Residue replacements in a minibinder against a plasmid maintenance system killer protein

The target was a bacterial plasmid maintenance system killer protein, or possibly one domain of it: MKLDFDNPRHESLINDCDALARKYNKKGQEIANDILATVEVLRAADTLFDVPRSYRPHPLKVEYKGCFAVDVTKTHRVIFRPNHDGDPSFRIDNYKTITAVIIIEIFKDYHY

The starting binder had 65 residues: QETLEEEKEFERYVDLAYDYADQFPDEDFDQNKLLGNPYEPFEDPIEVLREVLERNGIDPDELLQ

The predicted pose of the binder on its target:
């Protein structure tokens, strides 16, 4: 999918693996590798429907109404929203119509 | 407080949906039916899981309690 970022800092970190690893201290390289792998899975998928099931793509509610999540780890997610404003072919209830997203969080603790 | 419980319940449903979907690796996983969208949450996600289980010849009452 086409990936954009609402936070320029997240985009900068995704493009600088060493900076990303330094951000997370002790396990920083492992965390950076996991974040980058998840972002690449999103980039490689043609649509949201094509994201591998193992990343558990799913909608979010309440705080993140209008967003989706995919797994980075058991506890942390990439959170994103569709980037299809004004596209008549886009349907929020049809994952095959979602081809572009805006990434909101790259490593959000979101587990219950 | 109430909204946090809604998030918890839906995340638990997501876990159950993927756990049961993994039992059917050749099944076409219908994300639109099982997960819905972030603006129209499912009113009865357990009934969605029952439909998947029944379609695959599994008695829902044995697995879902």
């Amino acid at each position: 999918m086409k990936l954009d970022f609402d936070n320029p800092r997240h985009e900068s970190l995704i493009n600088d693996c060493d900076a990303l690893a330094r951000k997370y201290n002790k396990k920083g390289q492992e965390i950076a590798n996991d974040i980058l792998a998840t972002v690449e899975v999103l980039r490689a998928a043609d649509t949201l429907f094509d994201v591998p099931r193992s990343y558990r793509p799913h909608p979010l509610k309440v705080e993140y109404k209008g967003c989706f999540a995919v797994d980075v780890t058991k506890t942390h997610r990439v959170i994103f929203r569709p980037n299809h404003d004004g596209d008549p072919s886009f349907r929020i209830d049809n994952y095959k119509t979602i081809t572009a997203v805006i990434i909101i969080e790259i490593f959000k603790d979101y587990h219950y | 407080q109430e909204t946090l419980e809604e998030e918890k319940e839906f995340e638990r449903y997501v876990d159950l949906a993927y756990d049961y979907a993994d039992q059917f690796p050749d099944e076409d996983f219908d994300q639109n039916k099982l997960l819905g969208n972030p603006y129209e949450p499912f009113e009865d996600p357990i009934e969605v899981l029952r439909e998947v289980l029944e379609r695959n010849g599994i008695d829902p009452d044995e697995l879902l309690q």

The site consisted mostly of target loops. The binder's first helix lay along target R53, the stretch from R56 to V62, and Y110 and Y112. Its second helix and the following loop reached target K65 to F68 and I92 to Y95. All structures and outcomes were computed, not measured, with each effect judged by comparing predicted interfaces. Each design was made from the best one so far, called the template. Below, residues belong to the binder unless marked as the target's.

1. P45T replaced a third-helix proline that had no steady contact with the target. Computed binding went up, and this design became the template. T45 only grazed target K61, but the E40 backbone gained a hydrogen bond to that lysine, and E7 switched its hydrogen bonding to target Y110. Removing the rigid proline may have let the neighboring loop settle.

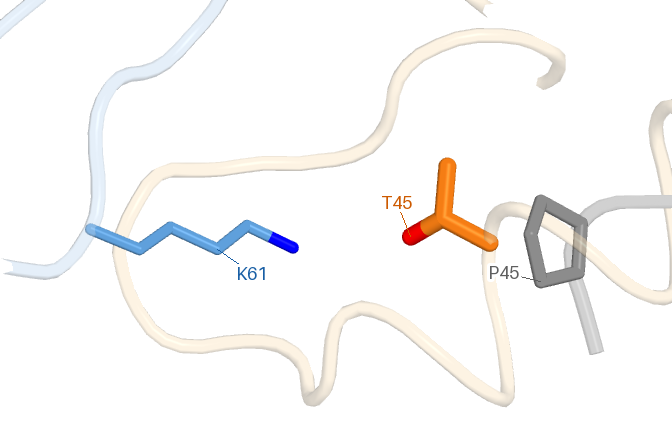
P45T beside target K61, with the old side chain gray, the new one orange and the target blue. In every panel, a dashed line is a polar contact in that particular model; the text goes by what most predictions agree on, which may be fewer bonds.

2. Q31L, E40L and F42A came together. Q31, in the second helix, had rested on target Y95, while the backbone of loop residue E40 and the ring of third-helix F42 had met target K61. The calculation favored the design, and all three replacements were kept. Those contacts persisted, and P38 gained a backbone hydrogen bond with target G66. Leucine plausibly suited the tyrosine ring, though no replacement was isolated here.

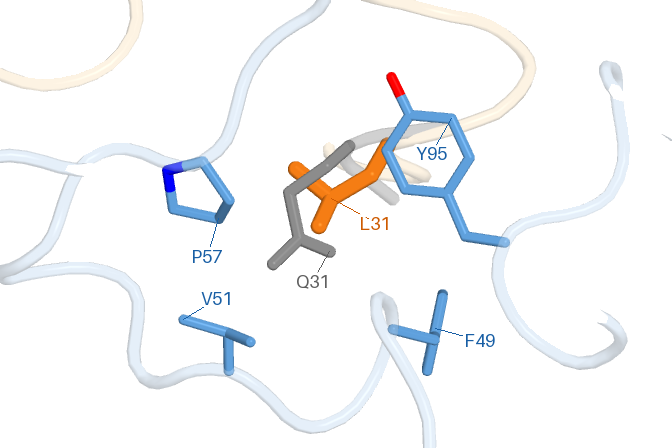
Q31L among target F49, V51, P57 and Y95.

3. K8E and E11L altered the first helix, where both old residues had touched target Y112, and E11 had also met target Y110 and hydrogen-bonded to target H58. Computed binding went down sharply. E8 made no steady contact, while L11 retained the tyrosines but could not bond to the histidine. Either loss may have mattered.

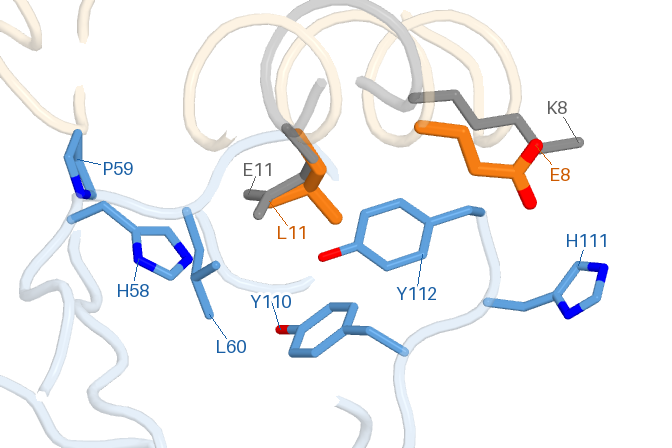
E11L and K8E near target H58, Y110 and Y112.

4. V14H replaced a first-helix valine lying against target H58, and N32H a second-helix asparagine that touched target N94 and bonded to the target Y95 backbone. The pair was strongly disfavored by the calculation. No reliable binding arrangement emerged, so crowding by the larger rings was only a possible explanation.

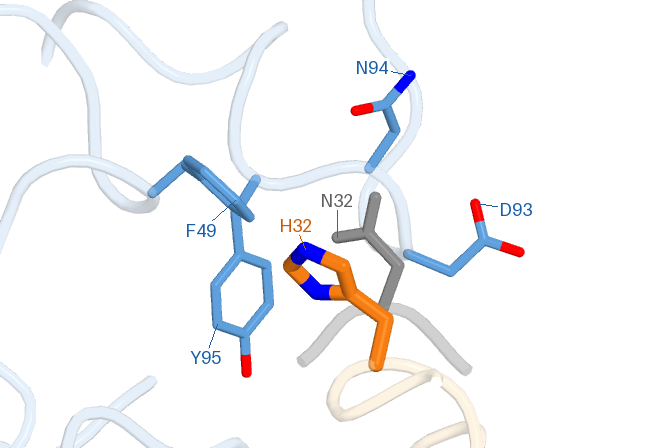
N32H near target F49, D93, N94 and Y95.

5. L4F, E7K and L40V were combined. In the first helix, L4 had brushed target Y112, and E7 had touched target V62 and bonded to target Y110; the L40 backbone had bonded to target K61. The set was predicted to destabilize the complex greatly. The binder could not be placed with confidence, leaving the charge reversal at position 7 an unproven suspect.

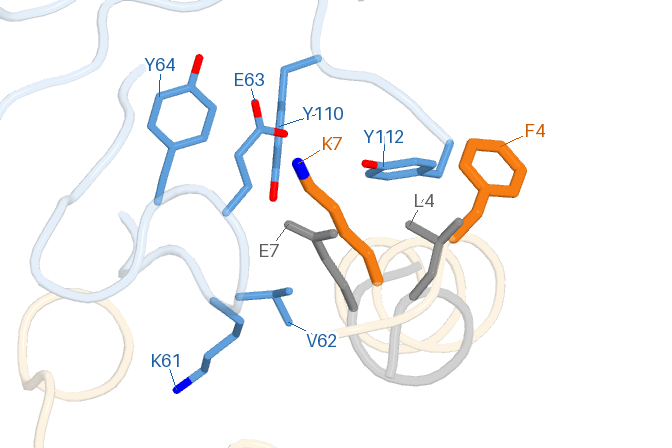
E7K and L4F, laid onto the earlier design's pose, near target V62, E63, Y110 and Y112.

6. E11Y alone replaced the glutamate that bonded to target H58 and lay against target Y110 and Y112. Computed binding went down. Y11 reached target L60 and formed hydrogen bonds to target Y110 and the target K61 backbone, but the histidine bond disappeared, as did the bond between P38 and target G66. Broader contact apparently did not repay those losses.

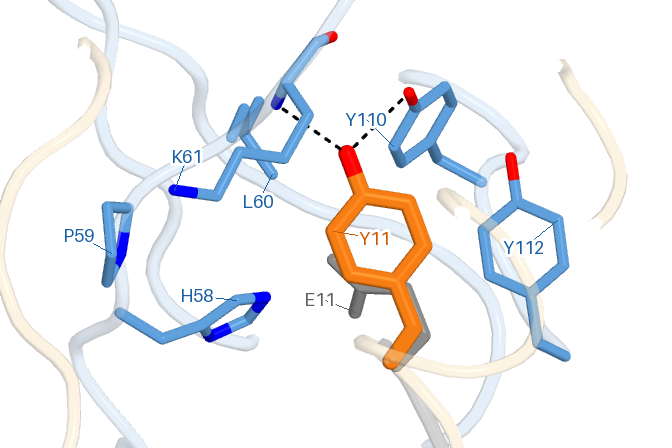
E11Y among target H58, L60, K61, Y110 and Y112.

7. F10Y added a hydroxyl to a first-helix ring resting on target P59 and K61, while D26P changed a loop residue with no steady target contact. The calculation favored the pair, which entered the template. Y10 kept the packing and added a hydrogen bond to the target P59 backbone. That bond was a likely contributor, although P26, still off the interface, may have stiffened its loop.

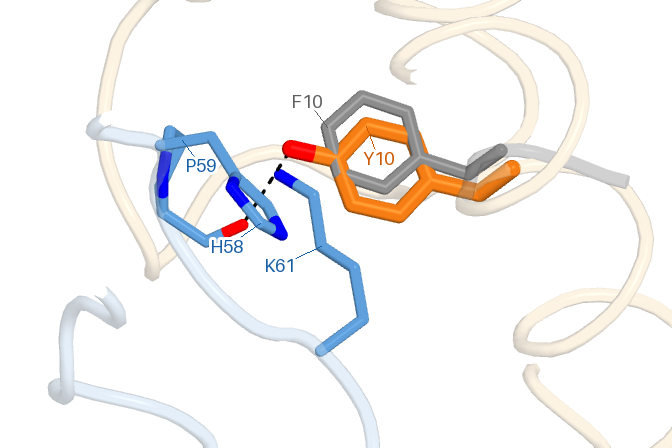
F10Y beside target H58, P59 and K61.

8. A17I changed a first-helix residue without a steady target partner, and L35F a second-helix residue touching target H58 and P59. Together they were predicted to stabilize the complex, and both were carried forward. F35 also reached target Y95, D30 and L31 met target F49, and E2 formed a salt bridge with target K65. The aromatic ring probably filled this patch better, though I17 could have helped indirectly.

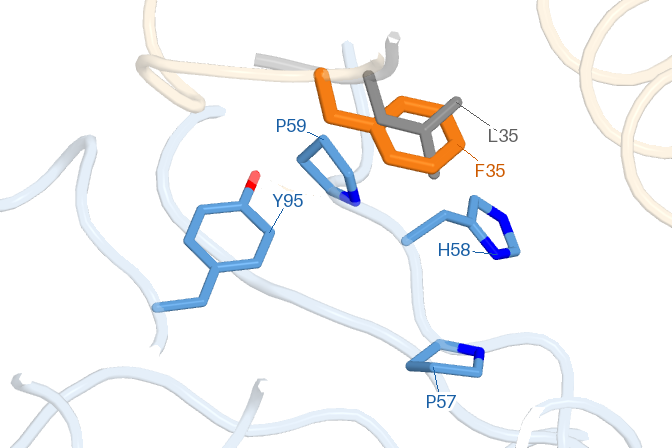
L35F among target P57, H58, P59 and Y95.

9. Y18F and Y39S removed two tyrosines. First-helix Y18 had lain against target R53, R56 and P57, bonding to the proline's backbone; loop residue Y39 had covered target K65, G66 and I92. Computed binding fell steeply. F18 preserved the packing without the bond, and S39 merely skimmed target K65. Both the missing hydroxyl and the missing ring may have contributed.

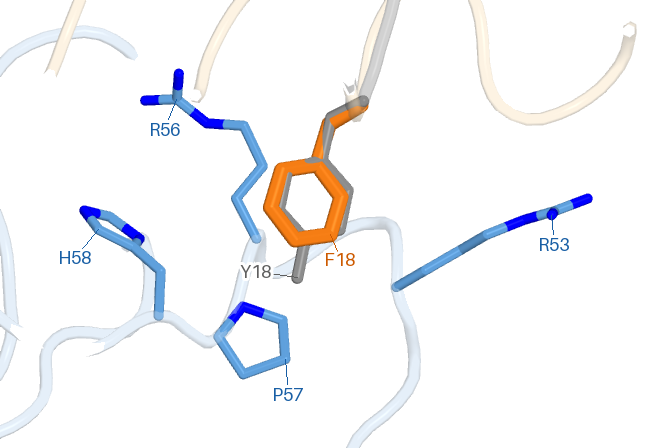
Y18F beside target R53, R56, P57 and H58.

10. A42F restored the original phenylalanine where alanine had been touching target K61. This single replacement was strongly disfavored by the calculation. F42 still touched the lysine, and only the contact between E2 and target V62 was lost. The contacts did little to explain so large an effect; perhaps the bulk disturbed the binder's seating.

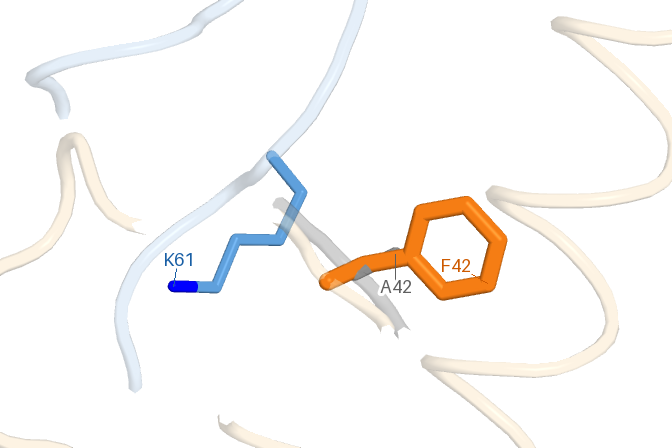
A42F beside target K61.

11. P41K replaced a loop proline that only brushed target K61. Computed binding was essentially unchanged, and the template kept its proline. K41 made similarly marginal contact, suggesting that this side chain contributed little directly.

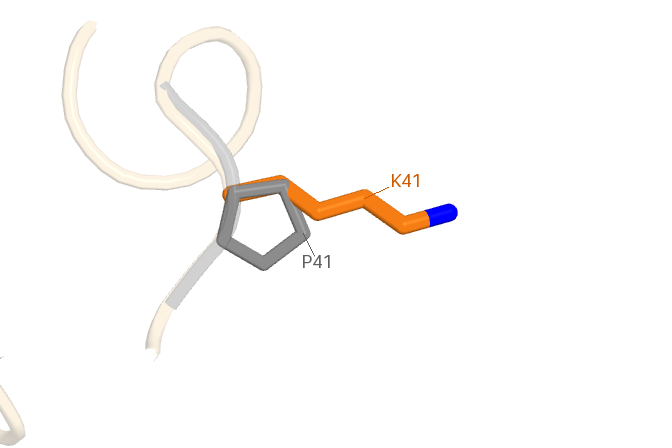
P41K, with no target residue close enough to be drawn.

12. Y10F, A21G and F35I were made together. Y10 had bonded to the target P59 backbone, first-helix A21 had touched target R53, and F35 had spanned target H58, P59 and Y95. The design was predicted to destabilize the complex severely. F10 lost the bond, G21 scarcely reached the arginine, and I35 lost target Y95. These losses probably added up, but could not be separated.

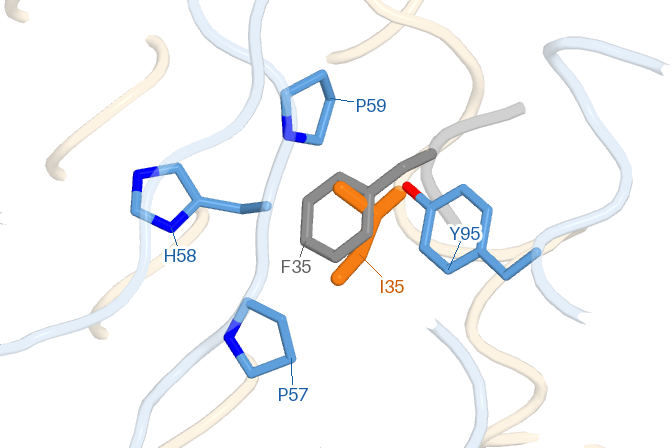
F35I among target P57, H58, P59 and Y95.

13. E2R reversed a charge near the binder's start that had paired with target K65 beside target V62, and P41G replaced the proline grazing target K61. The calculation disfavored the pair. R2 had no steady contact, while G41 stayed marginal. Losing the salt bridge was a plausible cause, as was a loop loosened by glycine.

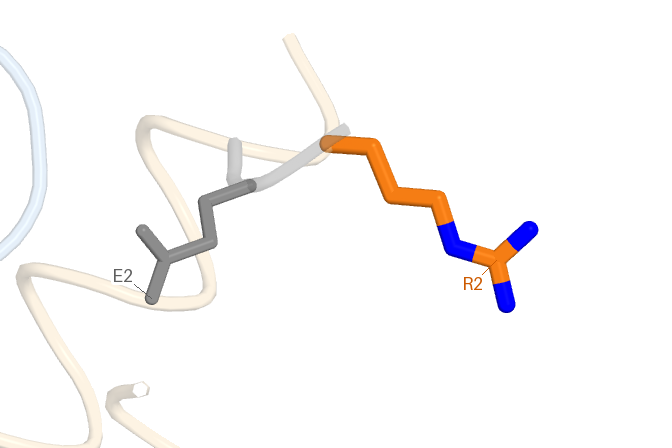
E2R, with the old binder laid onto the new pose and no target residue close enough to be drawn.

14. Y18F was paired with N32G. Y18 had bonded to the target P57 backbone, while N32 had touched target F49 and bonded to target N94 and the target Y95 backbone. Computed binding went down. F18 kept its packing, but G32 only skimmed target D93 and Y95. The hydrogen bonds vanished at both positions, which probably accounted for the decline.

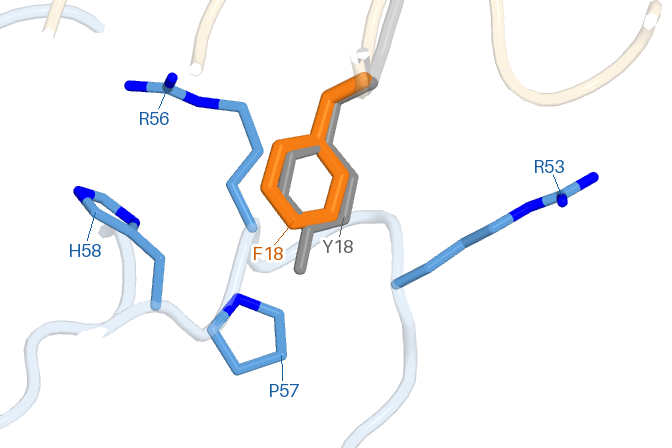
Y18F near target R53, R56, P57 and H58.

15. E2I replaced the glutamate engaging target V62 and K65, and V14I enlarged the valine against target H58. The combination was predicted to destabilize the complex. I14 still met the histidine, whereas I2 found no steady partner. As in design 13, the lost salt bridge was a reasonable explanation, though it was not isolated.

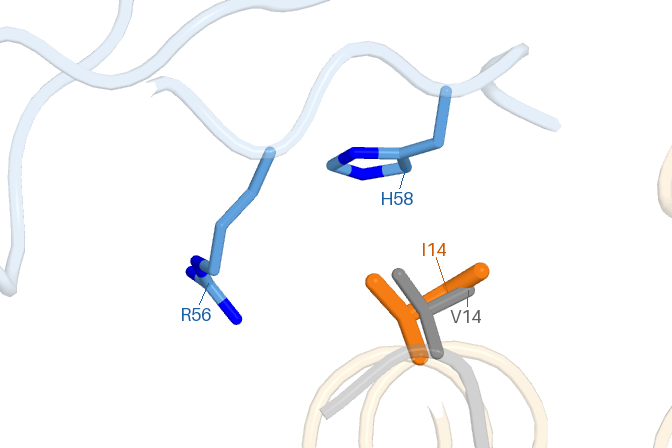
V14I beside target R56 and H58.

16. N32G, G36A and Y39D altered the second helix and following loop. N32 had bonded to target N94 and Y95, the G36 backbone had bonded to target Y95, and Y39 had covered target K65, G66 and I92. The calculation strongly disfavored the design. G32 and A36 made only glancing contacts, and D39 retained just the lysine. Losing hydrogen bonds and aromatic packing together likely loosened this region.

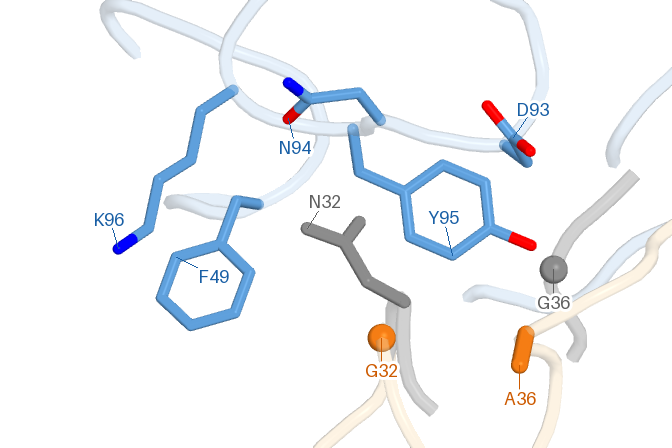
N32G and G36A near target F49, D93, N94 and Y95.

17. L31P replaced the leucine on target F49 and Y95, and L40M the one whose backbone bonded to target K61. Computed binding went far down. Both new residues kept those contacts, but F35 and G36 lost their hold on target Y95, and D30 left target F49. Proline, lacking a backbone amide hydrogen, may have distorted the second helix, although an effect of methionine was not excluded.

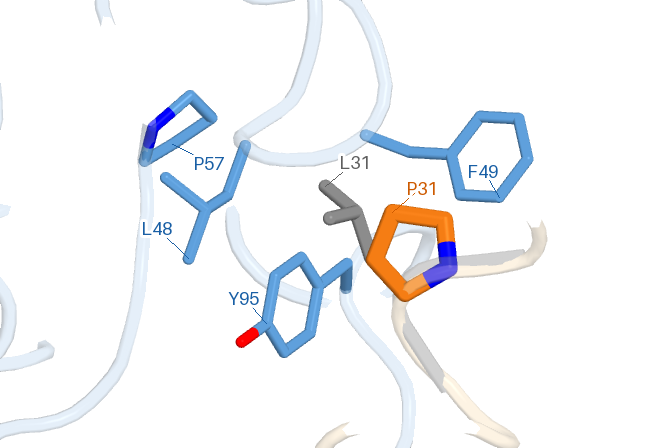
L31P among target L48, F49, P57 and Y95.

18. V14P and A42I replaced helical residues touching target H58 and K61, respectively. They were predicted to destabilize the complex greatly. No dependable arrangement emerged from which to read contacts. Proline may have disrupted the first helix, and added bulk at position 42 had already proved costly in design 10.

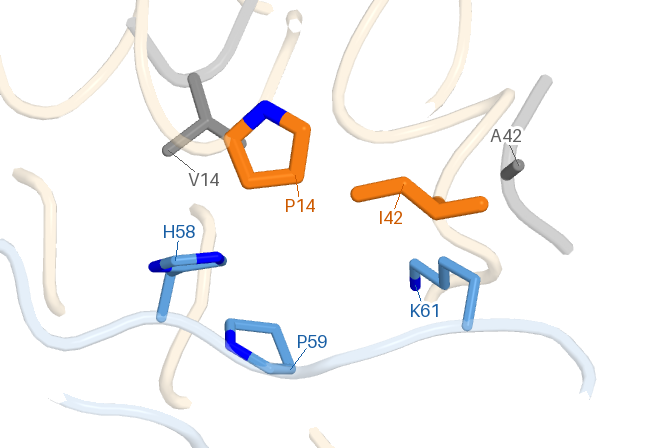
V14P and A42I, laid onto the earlier design's pose, near target H58, P59 and K61.

Design 8 was the best overall, carrying F10Y, A17I, D26P, Q31L, L35F, E40L, F42A and P45T. The calculation strongly favored it over the start, and its interface was predicted with confidence. Its sequence was: QETLEEEKEYERYVDLIYDYADQFPPEDFDLNKLFGNPYLPAEDTIEVLREVLERNGIDPDELLQ

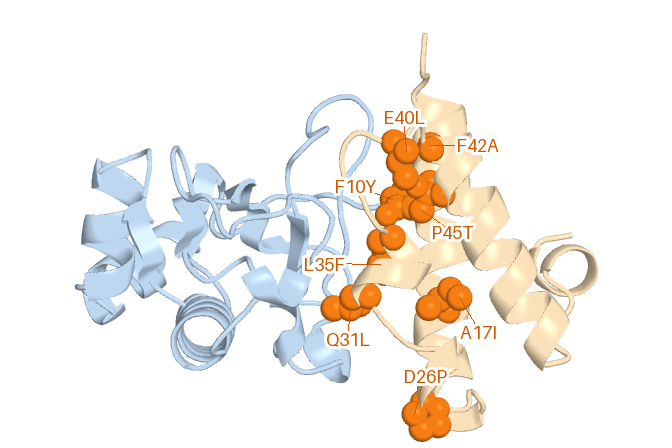
The final complex, with the target pale blue, the binder pale orange and side chains differing from the start as orange spheres.

The predictions favored a first helix that combined packing with specific polar bonds: tyrosines at 10 and 18 bonding to the backbones of target P59 and P57, glutamate at 11 and valine at 14 against target H58, and glutamate at 7 bonding to target Y110. Acidic E2, D15 and D22 complemented target K65, R56 and R53, respectively. Farther along, they favored hydrophobic L31 and aromatic F35 against target Y95, hydrogen bonds from N32 and the G36 backbone, a ring at 39 reaching target I92, and small alanine at 42 beside target K61.

The clearest things to avoid, each tested alone, were phenylalanine at 42 and tyrosine at 11. Combined replacements also argued, less certainly, against removing interface tyrosine hydroxyls, losing the acids at 2 and 7, shrinking residues 32 and 39, or putting proline at helical positions 14 and 31.